Q: The target is a type II toxin-antitoxin system toxin of the RelE/ParE family, from a Verrucomicrobiota bacterium. The binder is a nanobody, and residues are numbered sequentially along each chain.
Target sequence: MRKPLVVNPEALERLASLSQASRQLCLDAIFGLVEAFGRPHVHSGLSIRKLRPSVFECRAGLDLRILFRDRPESLQVAFIGTHDEVQHELKRGKYG
Starting nanobody: QVQLVESGGGVVQTGDSLMLSCTVSGHSFSRRNVGWFRQTPRKQREFVAAIRSRGGTEIYGNSVKGRFTVSRDNAKNMVYLRMNSLKPEDTAVYFCAVEPEGDIEVFFPEGAAYWGQGTQVTVSS

Here is the predicted structure of the unmutated complex.
């Protein structure tokens, strides 16, 4: 059974600010997470990395990363940004 | 060429539930992503929820997570928004919208090709 997606306001704002091409790459990655995450026999091109106990990252194209949380009842898209922006976001202490 | 009609709005009390419906006329409903938005007088339209055609993935804004459920019935060309545990902050005109042909952009008002007329939901304290 697939978890629903929850998208944080900051991630929605970033999606709105991206070019159509970059936005499509992010959306493809986000929906790909729903199919691939938690399935060890499913290999995607998403490059999913665990950063914290319930916090993960995947790639969207060459430049962008999607920061998400694995919650009991949902996958939560918390932040979208470049490698440097994600590192800065993680240092803010919101992710444990 | 695509028409959407929302229904099910009304005046309810805090804590109540309500179900909104969106009837989507026109061909290719089963291939279209549908989103729900809401509007208050002072704010731009806020994304509430969406449901993809492919795979039926449900997407929610953070403000409604755990309280609202989106679903679709392709045989009836309908999309539903079940709203539980309603709060005064949920008071708004609720709209359904569909994307242009192609990929999903129903997260954003600017990405929608067709809108319904809206249905008012008012939640009293």
């Amino acid at each position: 059974m697939r978890k629903p997606l929850v998208v944080n306001p900051e991630a929605l704002e970033r999606l709105a600010s991206l070019s159509q091409a970059s936005r499509q790459l992010c959306l493809d990655a986000i929906f790909g997470l729903v199919e691939a995450f938690g399935r060890p026999h499913v290999h995607s091109g998403l490059s999913i990395r665990k950063l914290r106990p319930s916090v993960f990252e995947c790639r969207a194209g060459l430049d962008l990363r999607i920061l998400f949380r694995d919650r009991p009842e949902s996958l939560q898209v918390a932040f979208i940004g470049t490698h440097d922006e994600v590192q800065h976001e993680l240092k803010r202490g919101k992710y444990g | 060429q695509v028409q959407l009609v929302e229904s099910g709005g009304g005046v309810v009390q805090t804590g109540d539930s309500l179900m909104l419906s969106c009837t989507v006329s026109g061909h290719s409903f089963s291939r279209r992503n549908v989103g729900w938005f809401r509007q208050t007088p002072r704010k731009q339209r806020e994304f509430v929820a969406a449901i993809r055609s492919r795979g039926g993935t449900e997407i929610y804004g953070n403000s409604v997570k755990g309280r609202f459920t989106v679903s679709r019935d392709n045989a009836k060309n309908m999309v539903y928004l079940r709203m539980n545990s309603l709060k005064p902050e949920d008071t708004a005109v609720y709209f359904c919208a569909v994307e242009p042909e192609g990929d999903i952009e129903v997260f954003f008002p600017e990405g929608a090709a067709y809108w319904g007329q809206g249905t008012q939901v008012t939640v009293s304290s």
Which surface of the target does the nanobody cover?

A: It covers a largely greasy face with charged spots at its rim. Helices supply the target's Leu12, Leu15, Ala16, Leu27, Phe31 and Val34, with Arg23 as a positive charge beside them. An edge strand supplies Leu5, Val6 and Val7, and the loop before it supplies Arg2 and Pro4. In the nanobody, CDR2 and the framework after it run along that strand, where Tyr60 pairs backbone to backbone with target Leu5 and Val7. CDR3 lies over the helices. Nothing here has been measured: the structures and the binding outcomes alike are computed predictions.

Q: The first mutant carries D103H, E105V and F107E, all in CDR3. In what direction, if any, would they move binding?

A: In the starting design, Asp103 only grazes target Gln24, Glu105 packs against Arg23 and forms a salt bridge with it, and Phe107 sits on Leu12, Leu27 and Phe31. The predicted direction is downward, by a large margin, so the start remains the current lead. The model settles on no reliable pose, so new contacts can't be read. A likely reason is that F107E puts a charge against a greasy patch while E105V removes Arg23's partner, but the three effects can't be separated.

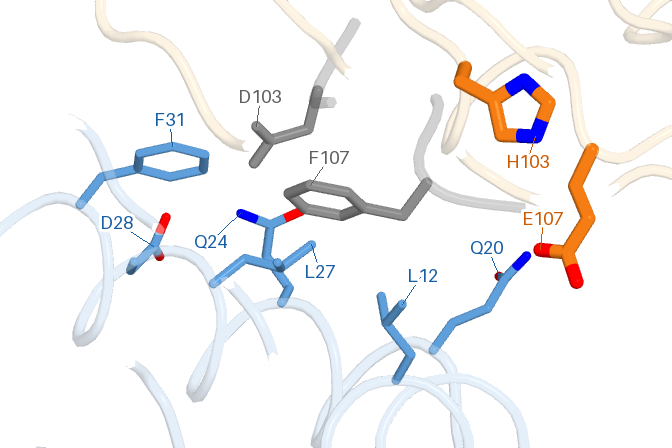
F107E and D103H laid onto the earlier design's pose, near target Leu12, Gln20, Gln24, Leu27, Asp28 and Phe31, with old side chains gray, new ones orange and target residues blue. Each close-up shows one of several predicted models, with close polar atoms joined by dashes; some don't hold up in repeat predictions, and the text doesn't count them.

Q: Next come R52P in CDR2 and I104S in CDR3, on the same starting design. Is this pair favourable for binding?

A: Arg52 packs on target Phe31, and Ile104 lightly touches Leu27. The prediction is unfavourable, strongly so, and neither substitution is kept. Again the pose is too uncertain to give contacts. Proline lacks arginine's long charged chain and serine is more polar than isoleucine, so either loss might contribute.

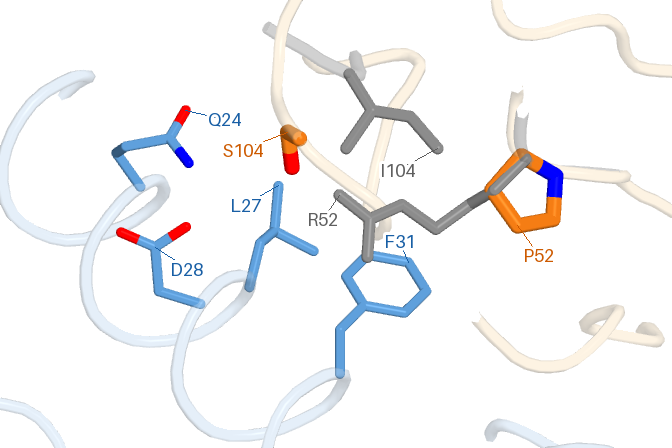
R52P and I104S laid onto the earlier design's pose, with target Gln24, Leu27, Asp28 and Phe31.

Q: The third mutant pairs G55E with E58M, both in CDR2. Describe the binding consequence.

A: Gly55 makes a backbone hydrogen bond to target Arg2, and Glu58 pairs backbone to backbone with Leu5. The predicted consequence: none. The mutant ranks about level, so the starting design stays the current lead. Both backbone bonds survive, and Glu55 also packs on Arg2, its opposite in charge. Elsewhere, Asn62 loses its hydrogen bond to target Gln76 and Glu105 no longer packs on Arg23, which may offset any gain.

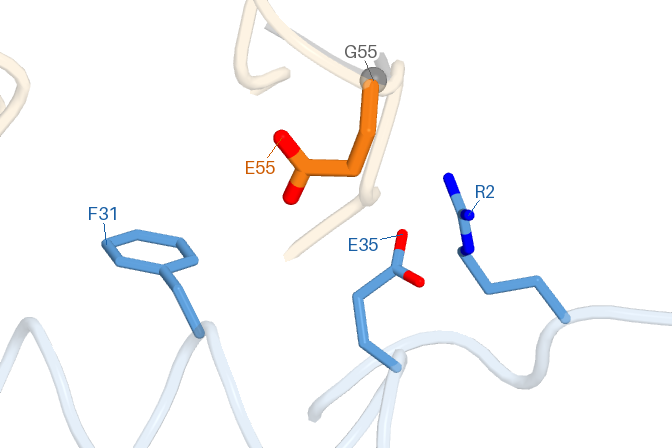
G55E beside target Arg2, Phe31 and Glu35.

Q: Now F107L alone, in CDR3. Which way does binding go?

A: Phe107 packs on target Leu12, Leu27 and Phe31. Binding is predicted to move upward, a plain gain, and F107L enters the current lead. Yet Leu107 keeps only Leu12, and Glu105 stops packing on Arg23. The contacts therefore don't explain the gain; perhaps the smaller side chain, still greasy, simply fits better.

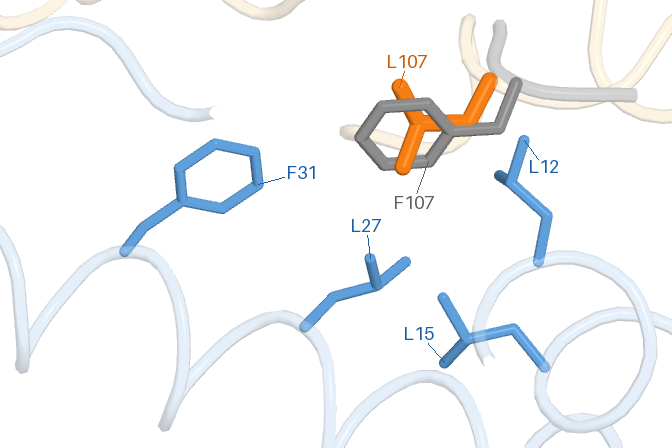
F107L beside target Leu12, Leu15, Leu27 and Phe31.

Q: With Leu107 in place, the next mutant adds T57I and E58T in CDR2 and E105Y in CDR3. Is that favourable?

A: Thr57 packs on target Leu5 and Val34, Glu58 holds its backbone pairing with Leu5, and Glu105 has its salt bridge with Arg23. The prediction is favourable, a plain improvement, and all three substitutions are carried forward. Ile57 now packs on Phe31 and Val34, while Thr58 keeps the backbone pairing. Tyr105 gives up the salt bridge but packs on Gln24, Leu27 and Phe31 and hydrogen-bonds to Asp28. Phe47 and Ile59 of the nanobody also reach target Val7. Tyrosine, both aromatic and polar, plausibly suits this mixed patch, though the gain belongs to the trio.

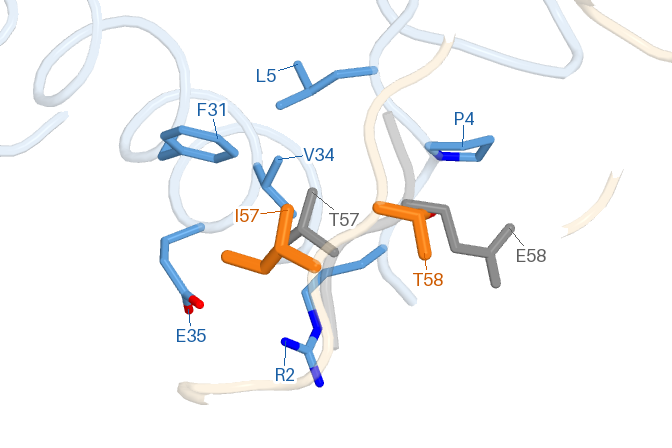
T57I and E58T beside target Arg2, Pro4, Leu5, Phe31, Val34 and Glu35.

Q: I59L in CDR2 and L107N in CDR3 come next. A verdict on the effect on binding?

A: Ile59 packs on target Leu5, Val7 and Phe31, and Leu107 on Leu12. The predicted effect: decline, and a large one, so the current lead is unchanged. Leu59 keeps all three contacts, whereas Asn107 holds nothing steadily. Thr58 loses its pairing with Leu5, Phe47 its packing on Val7, and Phe108 its packing on Ala16. Polar asparagine probably suits the greasy surface poorly, but I59L isn't cleared of blame.

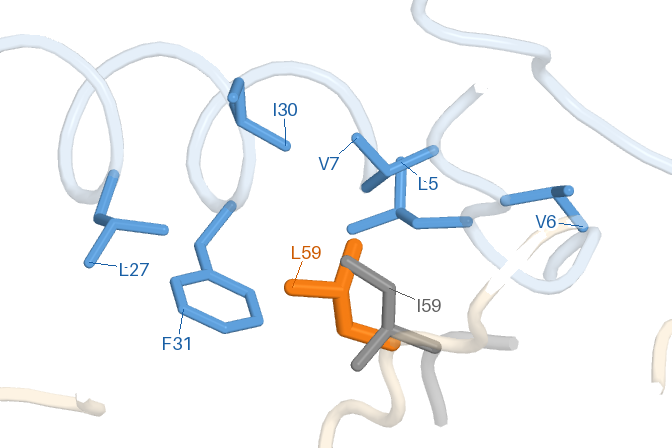
I59L beside target Leu5, Val6, Val7, Leu27, Ile30 and Phe31.

Q: The next mutant has G55D in CDR2 and I104V in CDR3. In what direction does it shift binding?

A: Gly55 offers its backbone hydrogen bond to target Arg2, and Ile104 lightly touches Gln24, Asp28 and Phe31. The predicted shift is upward, plainly, and both substitutions join the current lead. Asp55 keeps the backbone bond, Val104 has no steady contact, and Tyr105 now packs on Asp28 as well as hydrogen-bonding to it. A negative charge near Arg2 may help, but the two changes aren't separated.

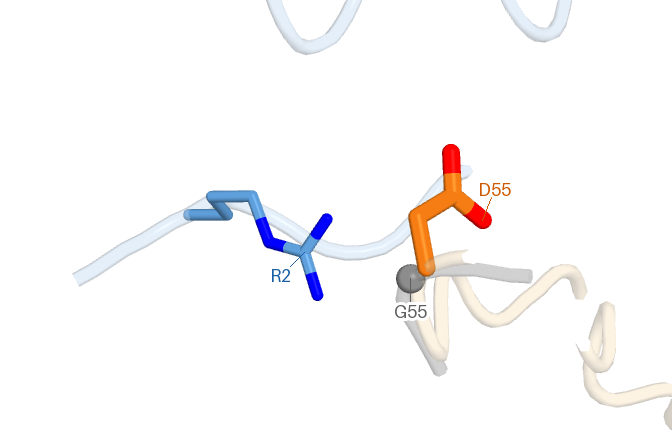
G55D beside target Arg2.

Q: Would D55W in CDR2 with F108I in CDR3 be a favourable change?

A: Asp55 bonds to target Arg2 through its backbone, and Phe108 packs on Leu12, Leu15, Ala16 and Arg23. The prediction is unfavourable by a wide margin; neither is kept. Trp55 merely grazes Glu35, and Ile108 loses Leu12. Leu107 gains Leu27, but Ile59 loses Val7 and Tyr105 loses both its contacts with Asp28. Giving up the charge near Arg2 and the aromatic ring at 108 could each cost binding.

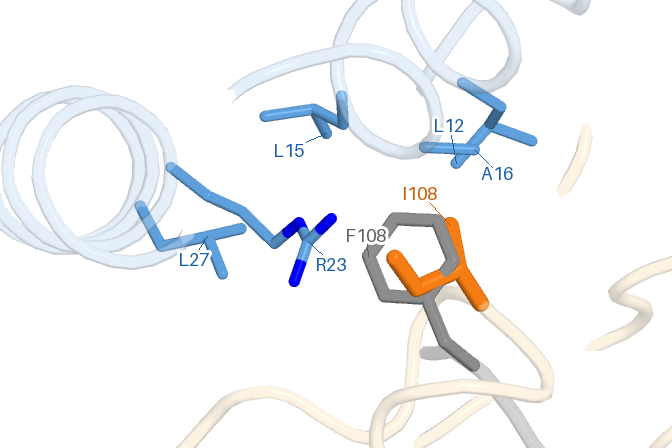
F108I beside target Leu12, Leu15, Ala16, Arg23 and Leu27.

Q: I59V is a single substitution in CDR2. What is its consequence?

A: Ile59 packs on target Leu5, Val7 and Phe31. The predicted consequence: decline, plain rather than large, and the current lead keeps Ile59. Val59 still packs on Leu5 and Phe31 but loses Val7, and Tyr105 no longer packs on Asp28. Valine is smaller, so it probably fills this greasy site less well.

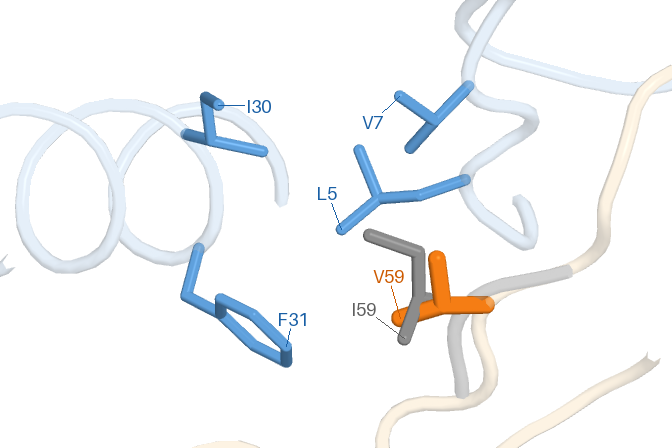
I59V beside target Leu5, Val7, Ile30 and Phe31.

Q: Three substitutions follow: I59N in CDR2, with D103R and Y105W in CDR3. Does binding go up, down or nowhere?

A: Ile59 has its three greasy contacts, and Asp103 makes a backbone hydrogen bond to target Gln24. Tyr105 packs on Gln24, Leu27, Asp28 and Phe31 and hydrogen-bonds to Asp28. The predicted direction is down, steeply, and nothing is carried forward. With no trustworthy pose, the new contacts are unknown. Polar Asn59 facing greasy residues is one likely problem, but the blame can't be divided.

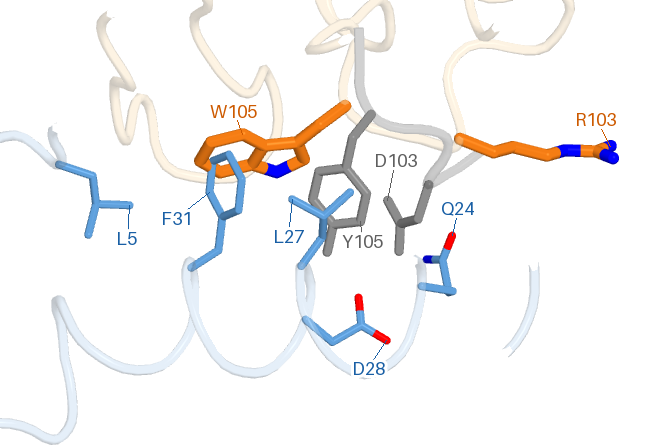
Y105W and D103R laid onto the earlier design's pose, with target Leu5, Gln24, Leu27, Asp28 and Phe31.

Q: Is the combination of D55S in CDR2 with D103E and L107I in CDR3 favourable?

A: Asp55 and Asp103 make backbone hydrogen bonds to target Arg2 and Gln24, and Leu107 lightly touches Leu12 and Leu27. The prediction is clearly unfavourable, a large loss, so the current lead stands. Ser55 only brushes Arg2 and Glu35, Glu103 has no steady contact, and Ile107 makes light touches alone. Tyr105 gains a hydrogen bond to Gln24 but loses its packing on Asp28; Ile59 loses Val7, and Phe108 loses Leu12. The two missing backbone bonds may account for part of the drop.

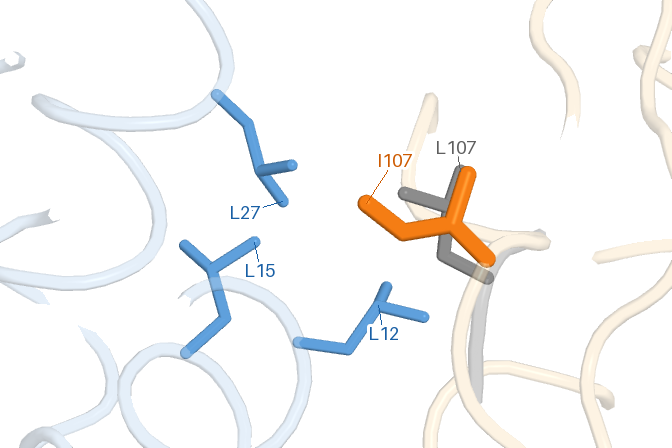
L107I beside target Leu12, Leu15 and Leu27.

Q: And D55G in CDR2 with L107I and F108L in CDR3: one word?

A: Asp55 holds target Arg2 through its backbone, Leu107 touches Leu12 and Leu27 lightly, and Phe108 packs on Leu12, Leu15, Ala16 and Arg23. The predicted result: decline, again large, with no substitution kept. Gly55 has no steady contact. Ile107 packs more firmly on Leu12 and Leu27, but Leu108 loses Leu12 and Tyr105 its packing on Asp28. Losing the ring at 108 and the charge at 55 are both plausible causes.

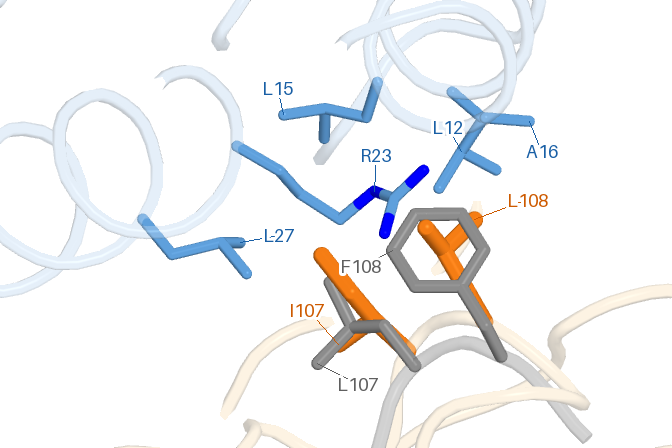
F108L and L107I beside target Leu12, Leu15, Ala16, Arg23 and Leu27.

Q: The next mutant combines R52K and I59L in CDR2 with L107F in CDR3. Which direction?

A: Arg52 packs on target Phe31, Ile59 on Leu5, Val7 and Phe31, and Leu107 only touches Leu12 and Leu27. The predicted direction is downward, by a lot, and the current lead is untouched. Lys52 and Leu59 keep their contacts, and Phe107 packs on Leu27 and Phe31. The one recorded loss is the backbone pairing of Thr58 with Leu5, which hardly seems enough to explain so large a drop.

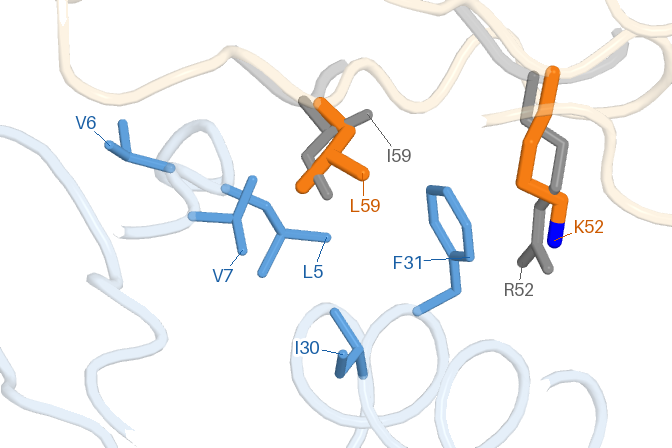
I59L and R52K beside target Leu5, Val6, Val7, Ile30 and Phe31.

Q: R52I tests CDR2 position 52 alone. Is it favourable?

A: Arg52 packs on target Phe31. The prediction is unfavourable, strongly, and Arg52 stays. Ile52 still packs on Phe31, but Ile59 loses Val7 and Tyr105 loses both its hydrogen bond to Asp28 and its packing there. Greasy contact alone evidently doesn't replace arginine in the model; its charge or length probably matters.

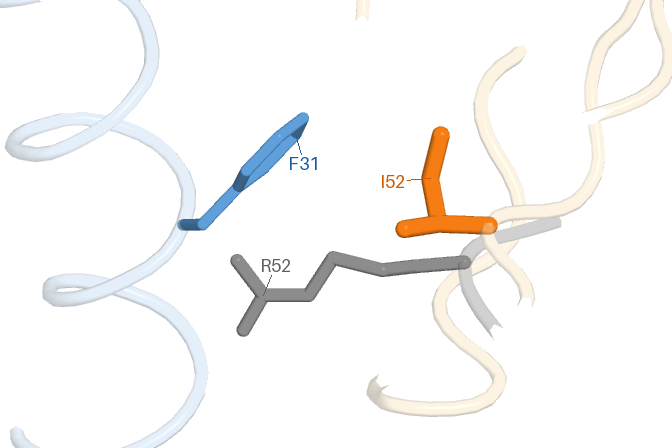
R52I beside target Phe31.

Q: D55K and T58I in CDR2 are joined by D103Q in CDR3. What is the consequence?

A: Asp55 and Asp103 make their backbone bonds to target Arg2 and Gln24, and Thr58 pairs with Leu5. The predicted consequence: decline, a large one, and none of the three is adopted. Lys55 just grazes Arg2 and Glu35, and Gln103 just grazes Gln24. Ile58 keeps its pairing and adds packing on Pro4. Lysine near Arg2 brings like charges together, a probable penalty, though not an isolated one.

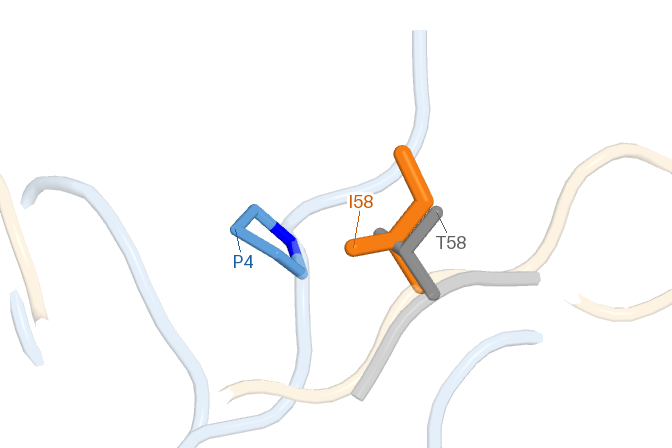
T58I beside target Pro4.

Q: What direction would G56D in CDR2 with Y105E and F108Y in CDR3 take?

A: Gly56 barely meets target Arg2, Tyr105 has its packing and its hydrogen bond to Asp28, and Phe108 covers Leu12, Leu15, Ala16 and Arg23. Binding is predicted to go downward, plainly but not drastically, so the current lead holds. Asp56 finds no steady contact. Glu105 forms a salt bridge with Arg23, and Tyr108 packs on and hydrogen-bonds to Arg23 alone. Leu107 gains Leu27. Polar contacts with Arg23 seem not to repay the greasy ones given up.

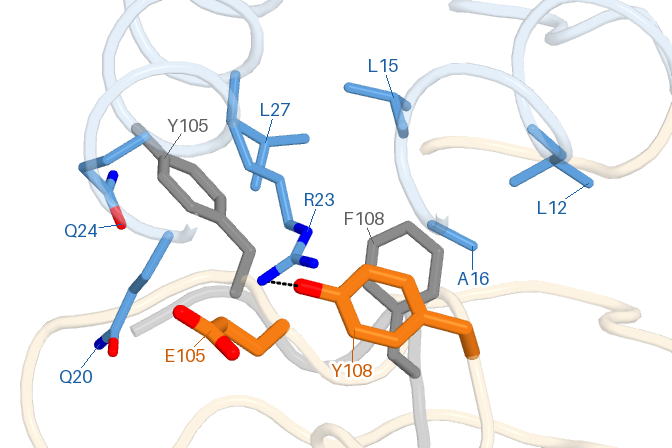
Y105E and F108Y beside target Leu12, Leu15, Ala16, Gln20, Arg23, Gln24 and Leu27.

Q: Is I57T in CDR2, with D103N and Y105E in CDR3, a favourable set?

A: Ile57 packs on target Phe31 and Val34, Asp103 has its backbone bond to Gln24, and Tyr105 spans Gln24, Leu27, Asp28 and Phe31. The prediction is unfavourable, by a large margin, and the set is dropped. Thr57 keeps both contacts, Asn103 only touches Gln24, and Glu105 swaps its neighbours for a salt bridge with Arg23. Val104 gains Leu27. Losing tyrosine's aromatic packing is a likely factor, among three changes.

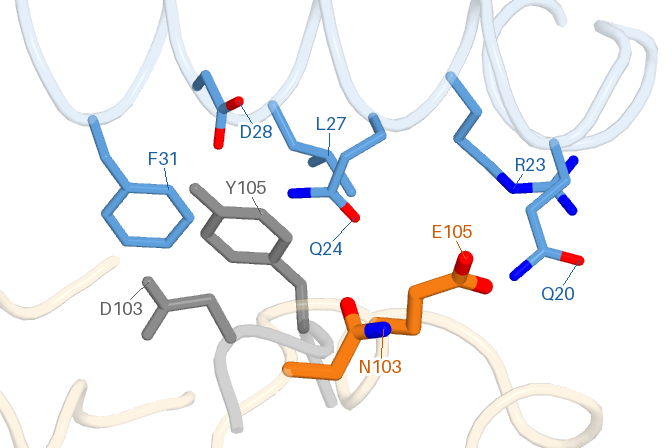
Y105E and D103N beside target Gln20, Arg23, Gln24, Leu27, Asp28 and Phe31.

Q: T58F is a lone CDR2 substitution. A verdict on its effect?

A: Thr58 pairs backbone to backbone with target Leu5. The predicted effect: decline, of plain size, and Thr58 remains. Phe58 keeps that pairing, and Ile57 gains Leu5, but Tyr105 loses its packing on Asp28. The big greasy ring adds no steady contact of its own, so its bulk is probably a cost without a return.

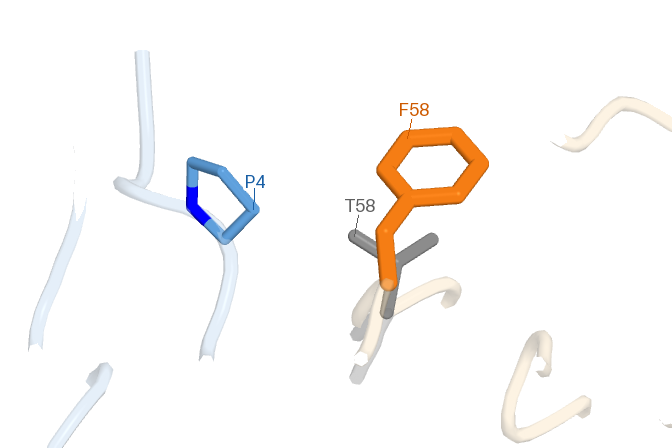
T58F beside target Pro4.

Q: Which design is best overall, then?

A: The current lead after G55D and I104V is the overall best. It carries G55D, T57I, E58T, I104V, E105Y and F107L, and is predicted to bind far better than the start.
Final nanobody: QVQLVESGGGVVQTGDSLMLSCTVSGHSFSRRNVGWFRQTPRKQREFVAAIRSRDGITIYGNSVKGRFTVSRDNAKNMVYLRMNSLKPEDTAVYFCAVEPEGDVYVLFPEGAAYWGQGTQVTVSS

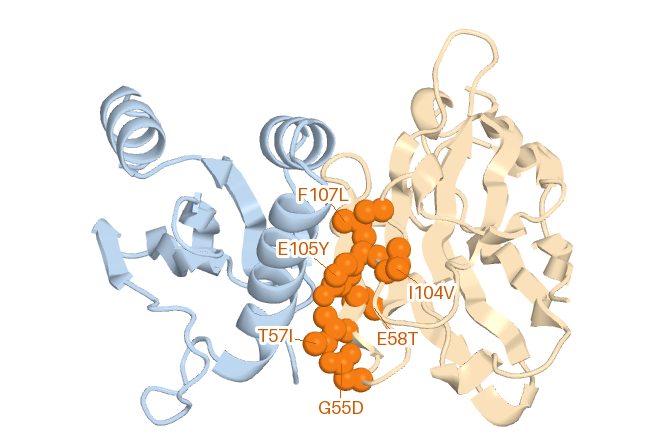
The whole final complex, with the target pale blue, the binder pale orange and the side chains that differ from the start as orange spheres.

Q: What does this target want from a binder?

A: The predictions favor greasy side chains over its helices and strand, with polar or charged groups only at certain spots. The firmest lessons come from single substitutions. Position 59 favors isoleucine over smaller valine, 52 needs arginine rather than isoleucine, 58 prefers threonine to bulky phenylalanine, and 107 prefers leucine to phenylalanine.

Other lessons are shared among changes made together. Position 105 appears to favor tyrosine, which packs on target Leu27 and Phe31 and bonds to Asp28, over glutamate's salt bridge with Arg23. Phenylalanine looks best at 108, since isoleucine, leucine and tyrosine all appear in weaker mutants. Isoleucine at 57 fits the greasy patch by Phe31 and Val34. Aspartate seems to suit 55, near Arg2, and 103, where its backbone meets Gln24. Valine at 104 is tolerated, with no clear contact to credit.

The things to avoid are polar or charged side chains facing the greasy helices, a positive charge near Arg2, and bulk that earns no contact. Framework residues Phe47, Tyr60, Asn62 and Lys65 also touch the target, but they are never varied, so their importance remains untested.